A phenylalanine set between a lysine and an arginine marks this site on the DivIVA domain-containing protein from Micromonospora, offering an aromatic ring amid positive charge. The binder was a nanobody, numbered here sequentially along its chain. All structures and binding effects are model predictions, and experiments might show something different.

Target sequence: MPVDALPNFTIVLRGYDPAQVDAVVRRAAEARVSTDPAQRSAVLSELSNTRLLVKFRGYDRSQVDDYLRQVTNLLR

Starting nanobody: QVQLQESGGGLVQAGGSLRLSCAASGRTFGITDMAWFRQTPGKEREFVAAIDLSSGDTLYADSVKGRLTISRGNAKNTVSLQMNVLKPDDTAVYYCAAIGSDGYSDVDYWGQGTQVTVSS

Structure prediction before any mutation:
Amino acid sequence: MPVDALPNFTIVLRGYDPAQVDAVVRRAAEARVSTDPAQRSAVLSELSNTRLLVKFRGYDRSQVDDYLRQVTNLLR
Amino acid sequence: QVQLQESGGGLVQAGGSLRLSCAASGRTFGITDMAWFRQTPGKEREFVAAIDLSSGDTLYADSVKGRLTISRGNAKNTVSLQMNVLKPDDTAVYYCAAIGSDGYSDVDYWGQGTQVTVSS
């Protein structure tokens, strides 16, 4: 019963490192279903301090920024 | 430590085709992407196309999509740019570019450029 909650970000010139984005998105998805308040708080702190590397080809930064903002709001 | 050699530039009539090639030599082990940029006098270099050397995934500027095709060449660390339905606006010096694993977002190496001139 695999569930792929990852959004479908567009690859563009000078976008965010896909590996870093994928990791943050997965941790946020895990926190959303967690009953552990410490885990939710840790991910919220991570999201507020996230510094994603920019690569030559990577995920559209506006798309990623919008998604992470939405997820942050849902975790509060 | 990486040298890029472009070839294939020249004069062509509008509507015609041209194929550019670029080969990387030297310490090429860390190159992850290769790309084409172009420049007209007085303007900044404009992105044209890029390819991931490992996966073959490509990216194109909107202005060239459907007319220009980047591909990996027969030799390792070689790319080509097939240019079809050329327009006078495509006239520029075309630069080959290489991106290493150390230079995440920026071009690490540039070629000397090859002139493409499209006559009306």
């Amino acid at each position: 019963m695999p569930v792929d909650a990852l959004p479908n970000f567009t690859i563009v010139l000078r976008g965010y490192d896909p590996a870093q984005v994928d990791a943050v998105v997965r941790r946020a998805a895990e926190a959303r279903v967690s009953t552990d308040p410490a885990q939710r708080s840790a991910v919220l702190s991570e999201l507020s301090n996230t510094r994603l590397l920019v690569k030559f080809r990577g995920y559209d930064r506006s798309q990623v920024d919008d998604y992470l903002r939405q997820v942050t709001n849902l975790l509060r | 430590q990486v040298q890029l050699q472009e070839s294939g530039g020249g004069l062509v009539q509008a509507g015609g085709s041209l194929r550019l090639s670029c080969a990387a030599s030297g310490r090429t082990f860390g190159i992850t992407d290769m790309a084409w940029f172009r420049q007209t006098p007085g303007k900044e270099r404009e992105f044209v196309a890029a390819i991931d050397l490992s996966s073959g995934d490509t990216l194109y500027a909107d202005s060239v999509k459907g007319r220009l095709t980047i591909s990996r060449g027969n030799a390792k660390n070689t790319v080509s740019l097939q240019m079809n339905v050329l327009k006078p606006d495509d006239t520029a010096v075309y630069y080959c570019a290489a991106i290493g694993s150390d230079g995440y977002s920026d071009v690490d190496y540039w070629g000397q450029g090859t002139q493409v001139t499209v006559s009306s």

In the starting design, the first reference, the target's Phe56 lay against the binder's Asp33, Ala35, Phe37, Ala50 and Ile99. Binder Asp33 and Asp52 formed salt bridges with target Arg57, while binder Phe47 and Leu59 covered Leu13 on a target strand. Every substitution below was made in the binder.

## Variant 1: CDR2 and CDR3

D57Y and D106I replaced aspartates that only grazed the target's Arg57 and Arg14, respectively, while L59V shortened a leucine resting on target Val12, Leu13 and Arg57. The modelled interface deteriorated sharply, and no reliable pose emerged. Lost hydrophobic reach and reduced negative charge near the arginines could both have contributed.

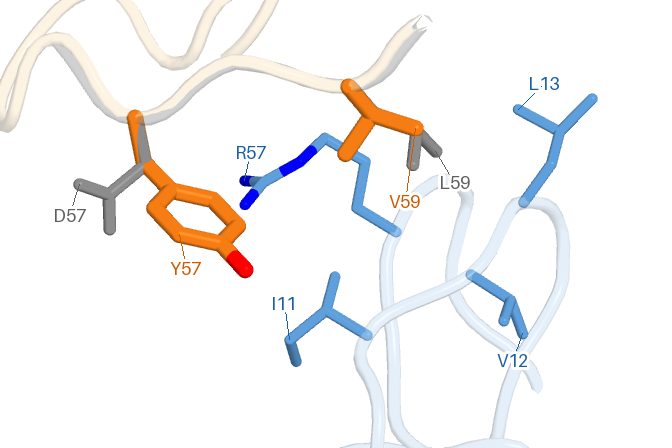
L59V and D57Y are overlaid on the reference pose near target Ile11, Val12, Leu13 and Arg57, with old side chains gray, new ones orange and target residues blue. Here and below, any dashes link polar atoms that lie close in one sampled model; the text follows the consensus of the predictions, so the two can differ.

## Variant 2: Leu59 and Tyr104

L59V came with Y104R, at a tyrosine that lay against target Leu53 and Lys55 and shared a backbone hydrogen bond with Phe56. By the model, this variant was less likely to bind. Its placement was uncertain, but an arginine near Lys55 may have been repelled, and valine may have fallen short of the strand.

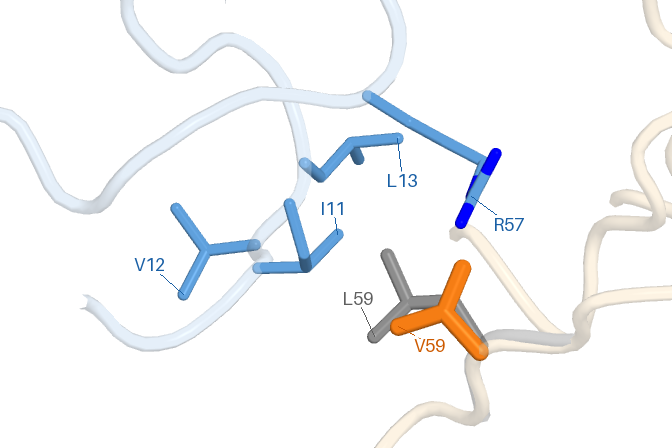
L59V is overlaid on the reference pose beside target Ile11, Val12, Leu13 and Arg57.

## Variant 3: two tryptophans

D52W replaced a salt-bridge partner of target Arg57, and I99W enlarged a side chain touching Phe56. The pair was computed to be strongly unfavorable. With no dependable pose, crowding by the large indole rings is only a plausible explanation.

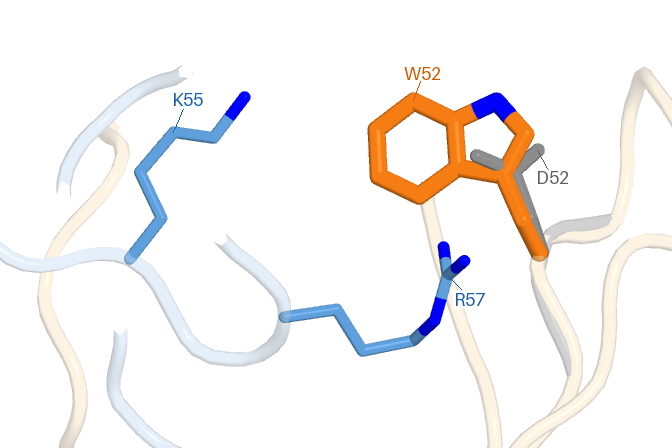
D52W is overlaid on the reference pose near target Lys55 and Arg57.

## Variant 4: Asp33, Asp52 and Tyr104

D33M and D52G removed both carboxylates bridged to target Arg57, the first of which also touched Phe56. Y104Q replaced the ring lying on target Leu53 and Lys55. Binding became far less likely, by the model, and the complex could not be placed with confidence. Losing charge pairing and aromatic packing together may have been too costly.

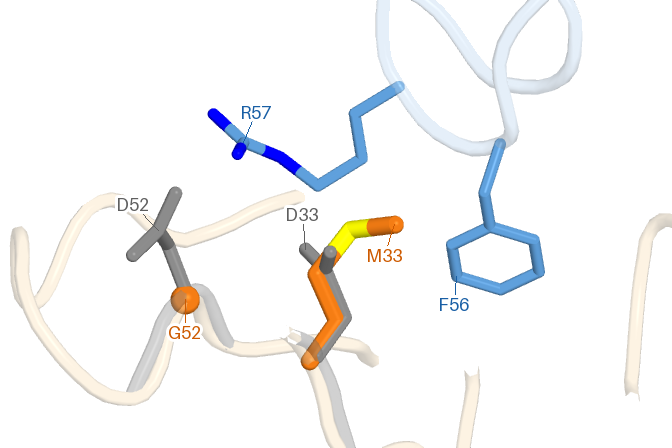
D33M and D52G are overlaid on the reference pose by target Phe56 and Arg57.

## Variant 5: two serines

D52S removed one salt bridge to target Arg57, and D57S replaced an aspartate that brushed the same arginine. The modelled interface was essentially unchanged, and the starting design remained the reference. Ser52 kept only marginal contact, but Ser57 formed a hydrogen bond to Arg57, which may have compensated. In this setting, the Asp52 bridge was dispensable.

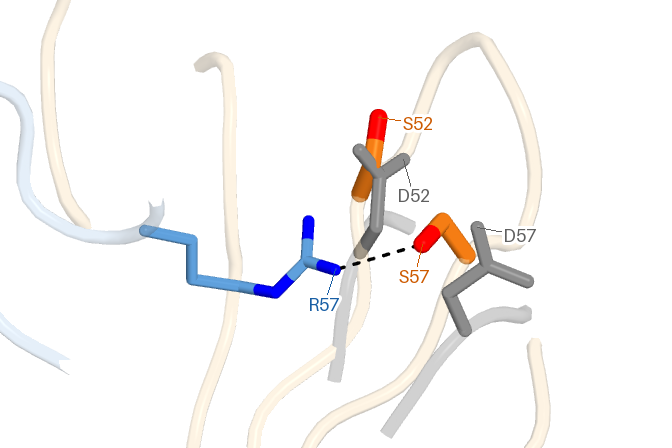
D52S and D57S are shown with target Arg57.

## Variant 6: three CDR3 positions

I99V trimmed a side chain touching target Phe56. D106E lengthened an acid that grazed Arg14, and V107R replaced a valine at the fringe of Phe56. The modelled interface improved greatly, and this variant became the reference.

The pose shifted. Val99 still met Phe56, Glu106 now lay against target Leu53 and Val54, and Arg107 made no persistent contact. Binder Asp33 and Asp52 lost their bridges to Arg57, and Ala50 drew away from Phe56. In exchange, binder Thr32 and Asp33 rested against target Lys55, Asp33 hydrogen-bonded to the Phe56 backbone, and Asp52 paired with Lys55. The new arrangement probably gripped the target loop better, though no single substitution can be credited.

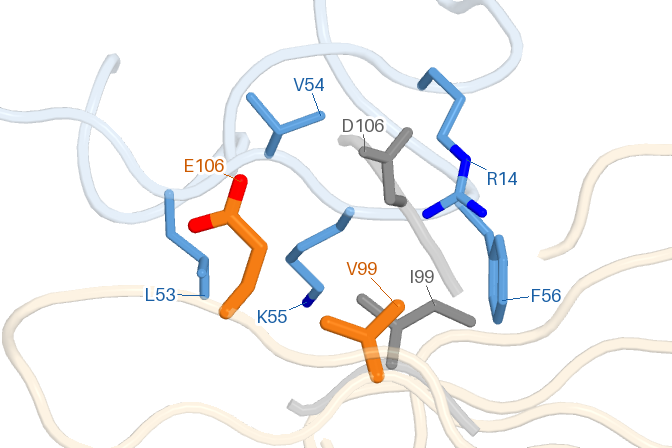
I99V and D106E are shown with the old binder overlaid on the new pose, near target Arg14, Leu53, Val54, Lys55 and Phe56.

## Variant 7: Thr58 and Tyr104

T58D altered a residue with a backbone hydrogen bond to target Arg57. Y104V replaced the tyrosine, which in the shifted pose only skimmed target Arg51. The pair was computed to be about neutral and was not kept. Asp58 retained the bond, and Val104 made a backbone hydrogen bond to Arg51. Such main-chain contacts may explain why quite different side chains were tolerated.

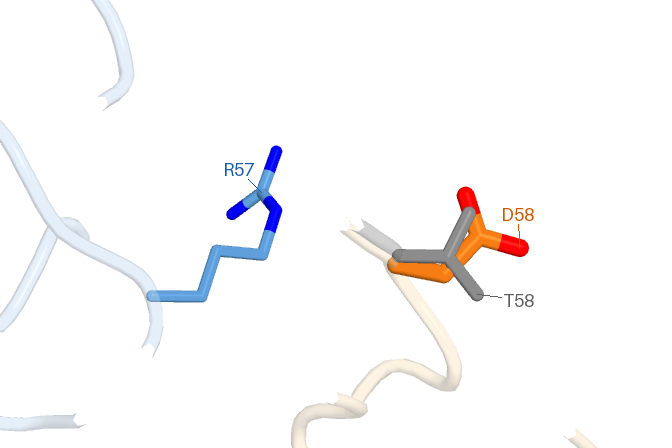
T58D is shown beside target Arg57.

## Variant 8: two leucines

D52L replaced the aspartate paired with target Lys55, which also sat near the like-charged Asp17. E106L replaced the glutamate on target Leu53 and Val54. The model judged binding much less likely and gave no trustworthy pose. Any relief of repulsion from Asp17 was perhaps outweighed by losing two acids facing a basic site.

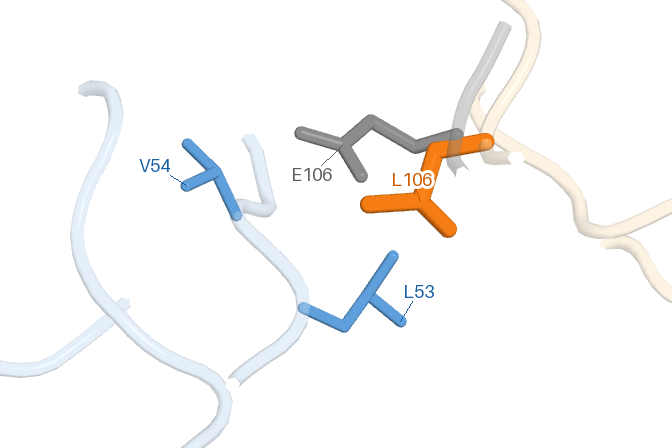
E106L is overlaid on the reference pose near target Leu53 and Val54.

## Variant 9: Ala35, Leu59 and Ala98

A35V enlarged an alanine touching target Phe56, and A98V enlarged one at its edge. L59T put a short, polar residue in place of the leucine on target Val12, Leu13 and Arg57. These changes were computed to be highly unfavorable, leaving the pose unresolved. The valines may have crowded the ring, while threonine offered less hydrophobic cover for the strand.

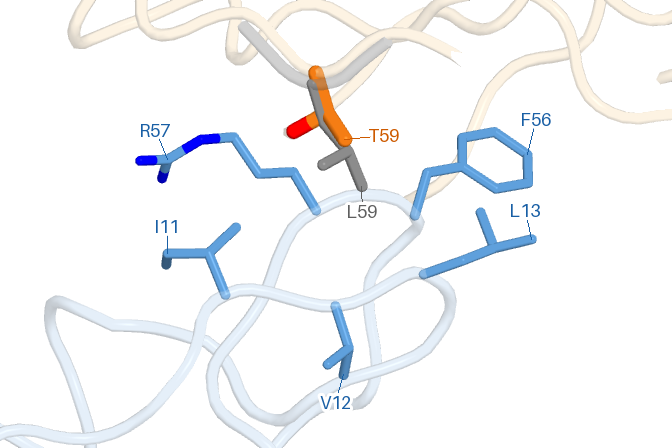
L59T is overlaid on the reference pose with target Ile11, Val12, Leu13, Phe56 and Arg57.

## Variant 10: Ala35 and Glu106

A35I added bulk at the alanine against target Phe56, and E106L again replaced the acid on Leu53 and Val54. The modelled interface deteriorated severely, with no credible placement. Both variants that enlarged Ala35 fared badly, suggesting a tight space, but each carried other substitutions that could account for the result.

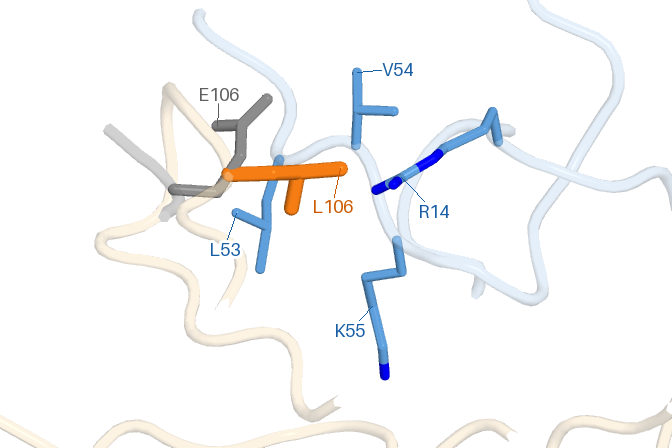
E106L is overlaid on the reference pose among target Arg14, Leu53, Val54 and Lys55.

## Variant 11: Ala50 and Val99

A50S added a hydroxyl to a residue just within reach of target Phe56, and V99F put a ring where valine touched it. This design was far less likely to bind, by the model, and its pose was unreliable. As with the earlier tryptophan, position 99 may have lacked room for an aromatic side chain.

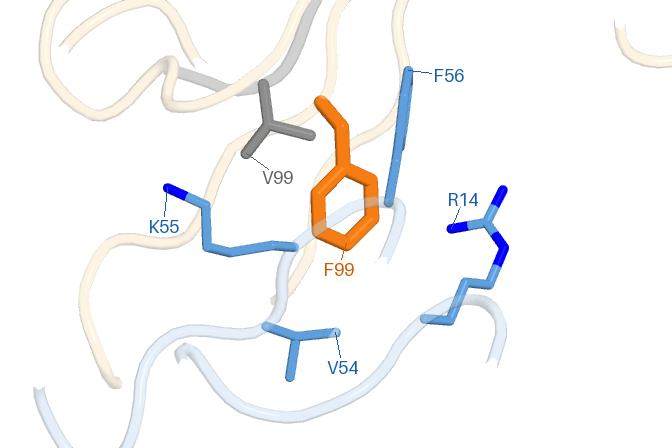
V99F is shown with target Arg14, Val54, Lys55 and Phe56.

## Variant 12: Asp33 and Asp52

D33T replaced an aspartate that touched target Lys55 and Phe56 and hydrogen-bonded to the backbone of Phe56 and Arg57. D52E lengthened the acid between target Lys55 and Asp17. The computed effect was very unfavorable, and no pose was well supported. Threonine probably could not reproduce the carboxylate's hydrogen bonds, and glutamate may have strayed closer to Asp17.

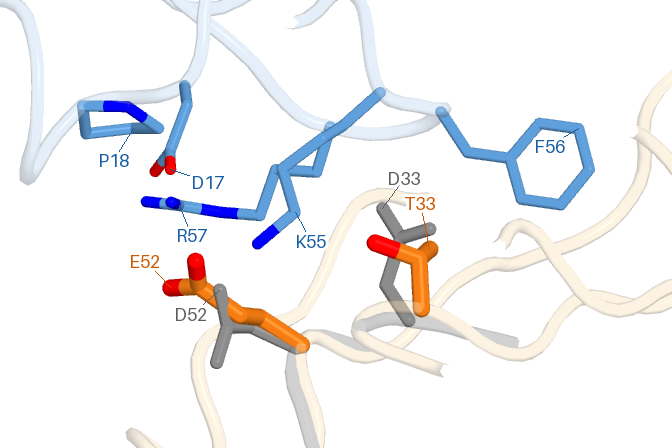
D33T and D52E are overlaid on the reference pose near target Asp17, Pro18, Lys55, Phe56 and Arg57.

## Variant 13: Ala97 and Glu106

A97V enlarged another alanine against target Phe56, while E106K reversed the charge of the residue on Leu53 and Val54. A large deterioration of the modelled interface followed, without a settled pose. Lysine would be a poor match for this basic region, and valine may have intruded on the ring.

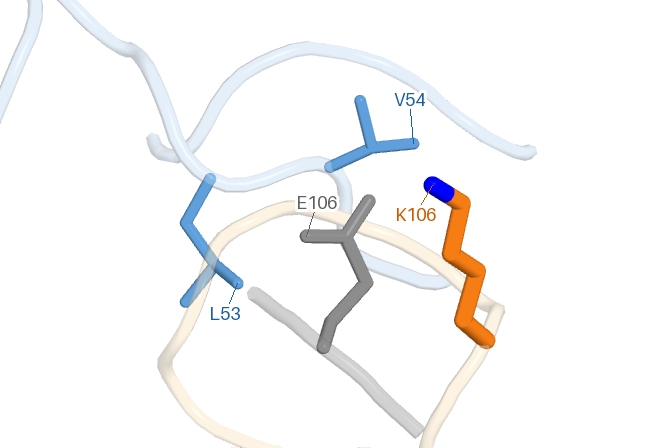
E106K is overlaid on the reference pose beside target Leu53 and Val54.

## Variant 14: Thr32, Asp33 and Leu59

T32E placed an acid where threonine touched target Lys55. D33W replaced the aspartate bonded to the target backbone, and L59Q made the contact with Val12, Leu13 and Arg57 polar. By the model, the chance of binding fell steeply, and the complex had no convincing geometry. Any attraction between Glu32 and Lys55 presumably could not offset disruption at the other two positions.

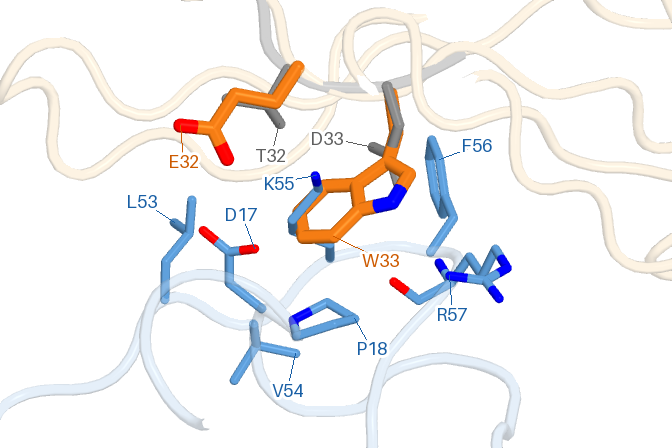
D33W and T32E are overlaid on the reference pose with target Asp17, Pro18 and Leu53 through Arg57.

## Variant 15: Thr32 and Ser105

T32M lengthened the residue touching target Lys55, and S105H replaced a serine that had no stable contact in this pose. The modelled interface improved, making this the new reference. Met32 reached target Leu53 as well as Lys55, His105 lightly touched Arg51 and Leu53, and binder Val99 gained contact with Lys55. Methionine's flexible, nonpolar chain suits leucine and the aliphatic stem of lysine, which may explain the gain, although histidine's share was not isolated.

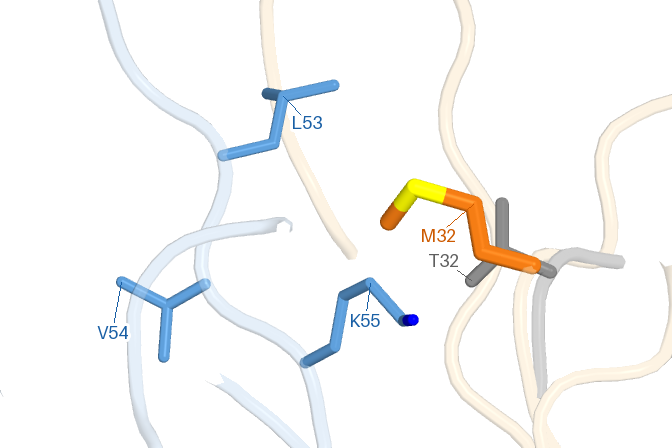
T32M is shown with target Leu53, Val54 and Lys55.

## Variant 16: Asp52 and Thr58

D52S removed a salt bridge to target Lys55 and a charge near Asp17. T58G stripped the side chain from the residue whose backbone bonded to Arg57. The combination was computed to be deeply unfavorable, with no reliable pose. Ser52 had been tolerated in the original pose alongside Ser57, so either the acid mattered more after the shift or glycine loosened the backbone.

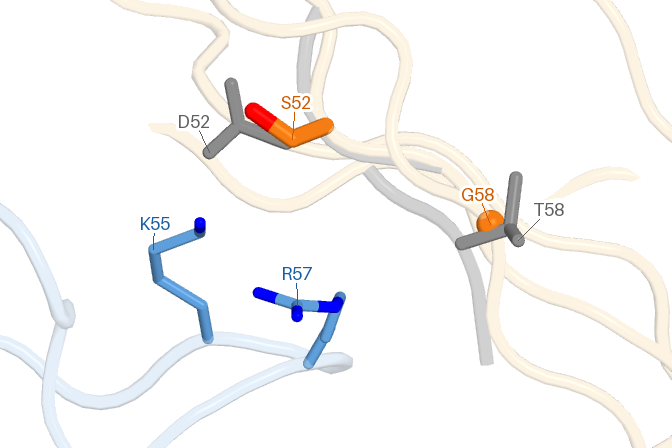
D52S and T58G are overlaid on the reference pose near target Lys55 and Arg57.

## Variant 17: Met32 and Asp33

M32T reverted the methionine on target Leu53 and Lys55. D33T replaced the aspartate that now formed a salt bridge with Lys55 besides its bonds to the target backbone. Binding was much less likely, by the model, and the pose was uncertain. Since Thr32 had served in earlier references, the loss of Asp33 was the likelier main cause.

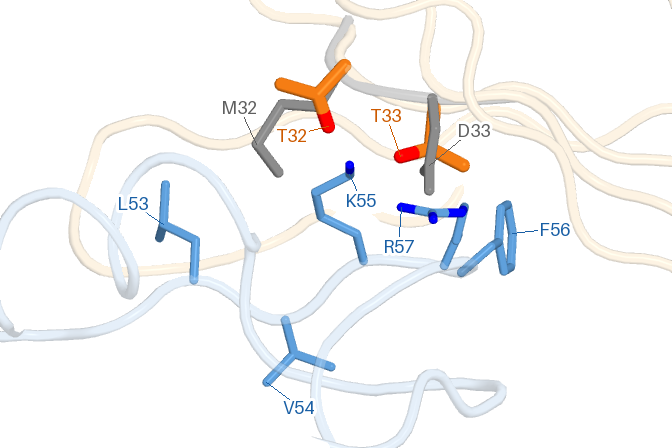
D33T and M32T are overlaid on the reference pose along target Leu53 through Arg57.

## What the site asks of a binder

The best design was variant 15, carrying T32M, I99V, S105H, D106E and V107R. Its interface was confidently predicted, and the model rated it far more likely to bind than the start.

Final nanobody: QVQLQESGGGLVQAGGSLRLSCAASGRTFGIMDMAWFRQTPGKEREFVAAIDLSSGDTLYADSVKGRLTISRGNAKNTVSLQMNVLKPDDTAVYYCAAVGSDGYHERDYWGQGTQVTVSS

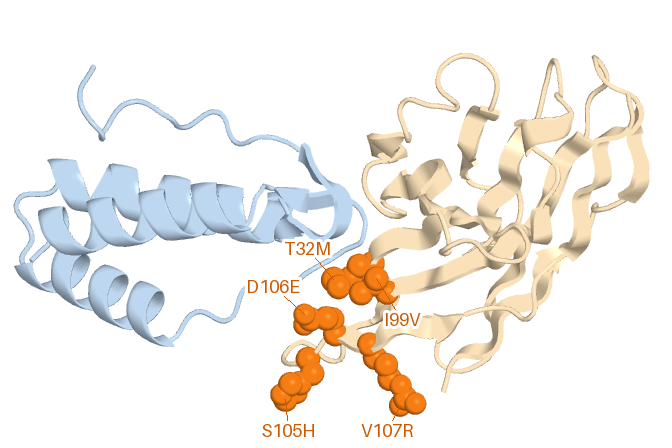
The whole final complex is shown with the target pale blue, the binder pale orange and side chains that differ from the start as orange spheres.

The predictions favor surrounding target Phe56 with binder Phe37 and the small side chains of Ala35, Ala97 and Val99. They also favor hydrophobic cover nearby, with binder Leu59 across target Ile11 to Leu13, Phe47 on Leu13, and Met32 on Leu53 and Lys55.

Acids matched the basic rim. Binder Asp33 and Asp52 paired with target Lys55, Glu106 with Arg51, and Asp108 with Arg14, while Asp33 also held the target backbone. Binder positions 58 and 104 bonded through their main chains and tolerated aspartate and valine in the shifted pose.

The predictions argue against adding bulk around Phe56, replacing Asp33, shortening Leu59 or making it polar, and putting leucine or lysine in place of Glu106. Each of these was tried only alongside other substitutions, so the individual cautions remain inferences.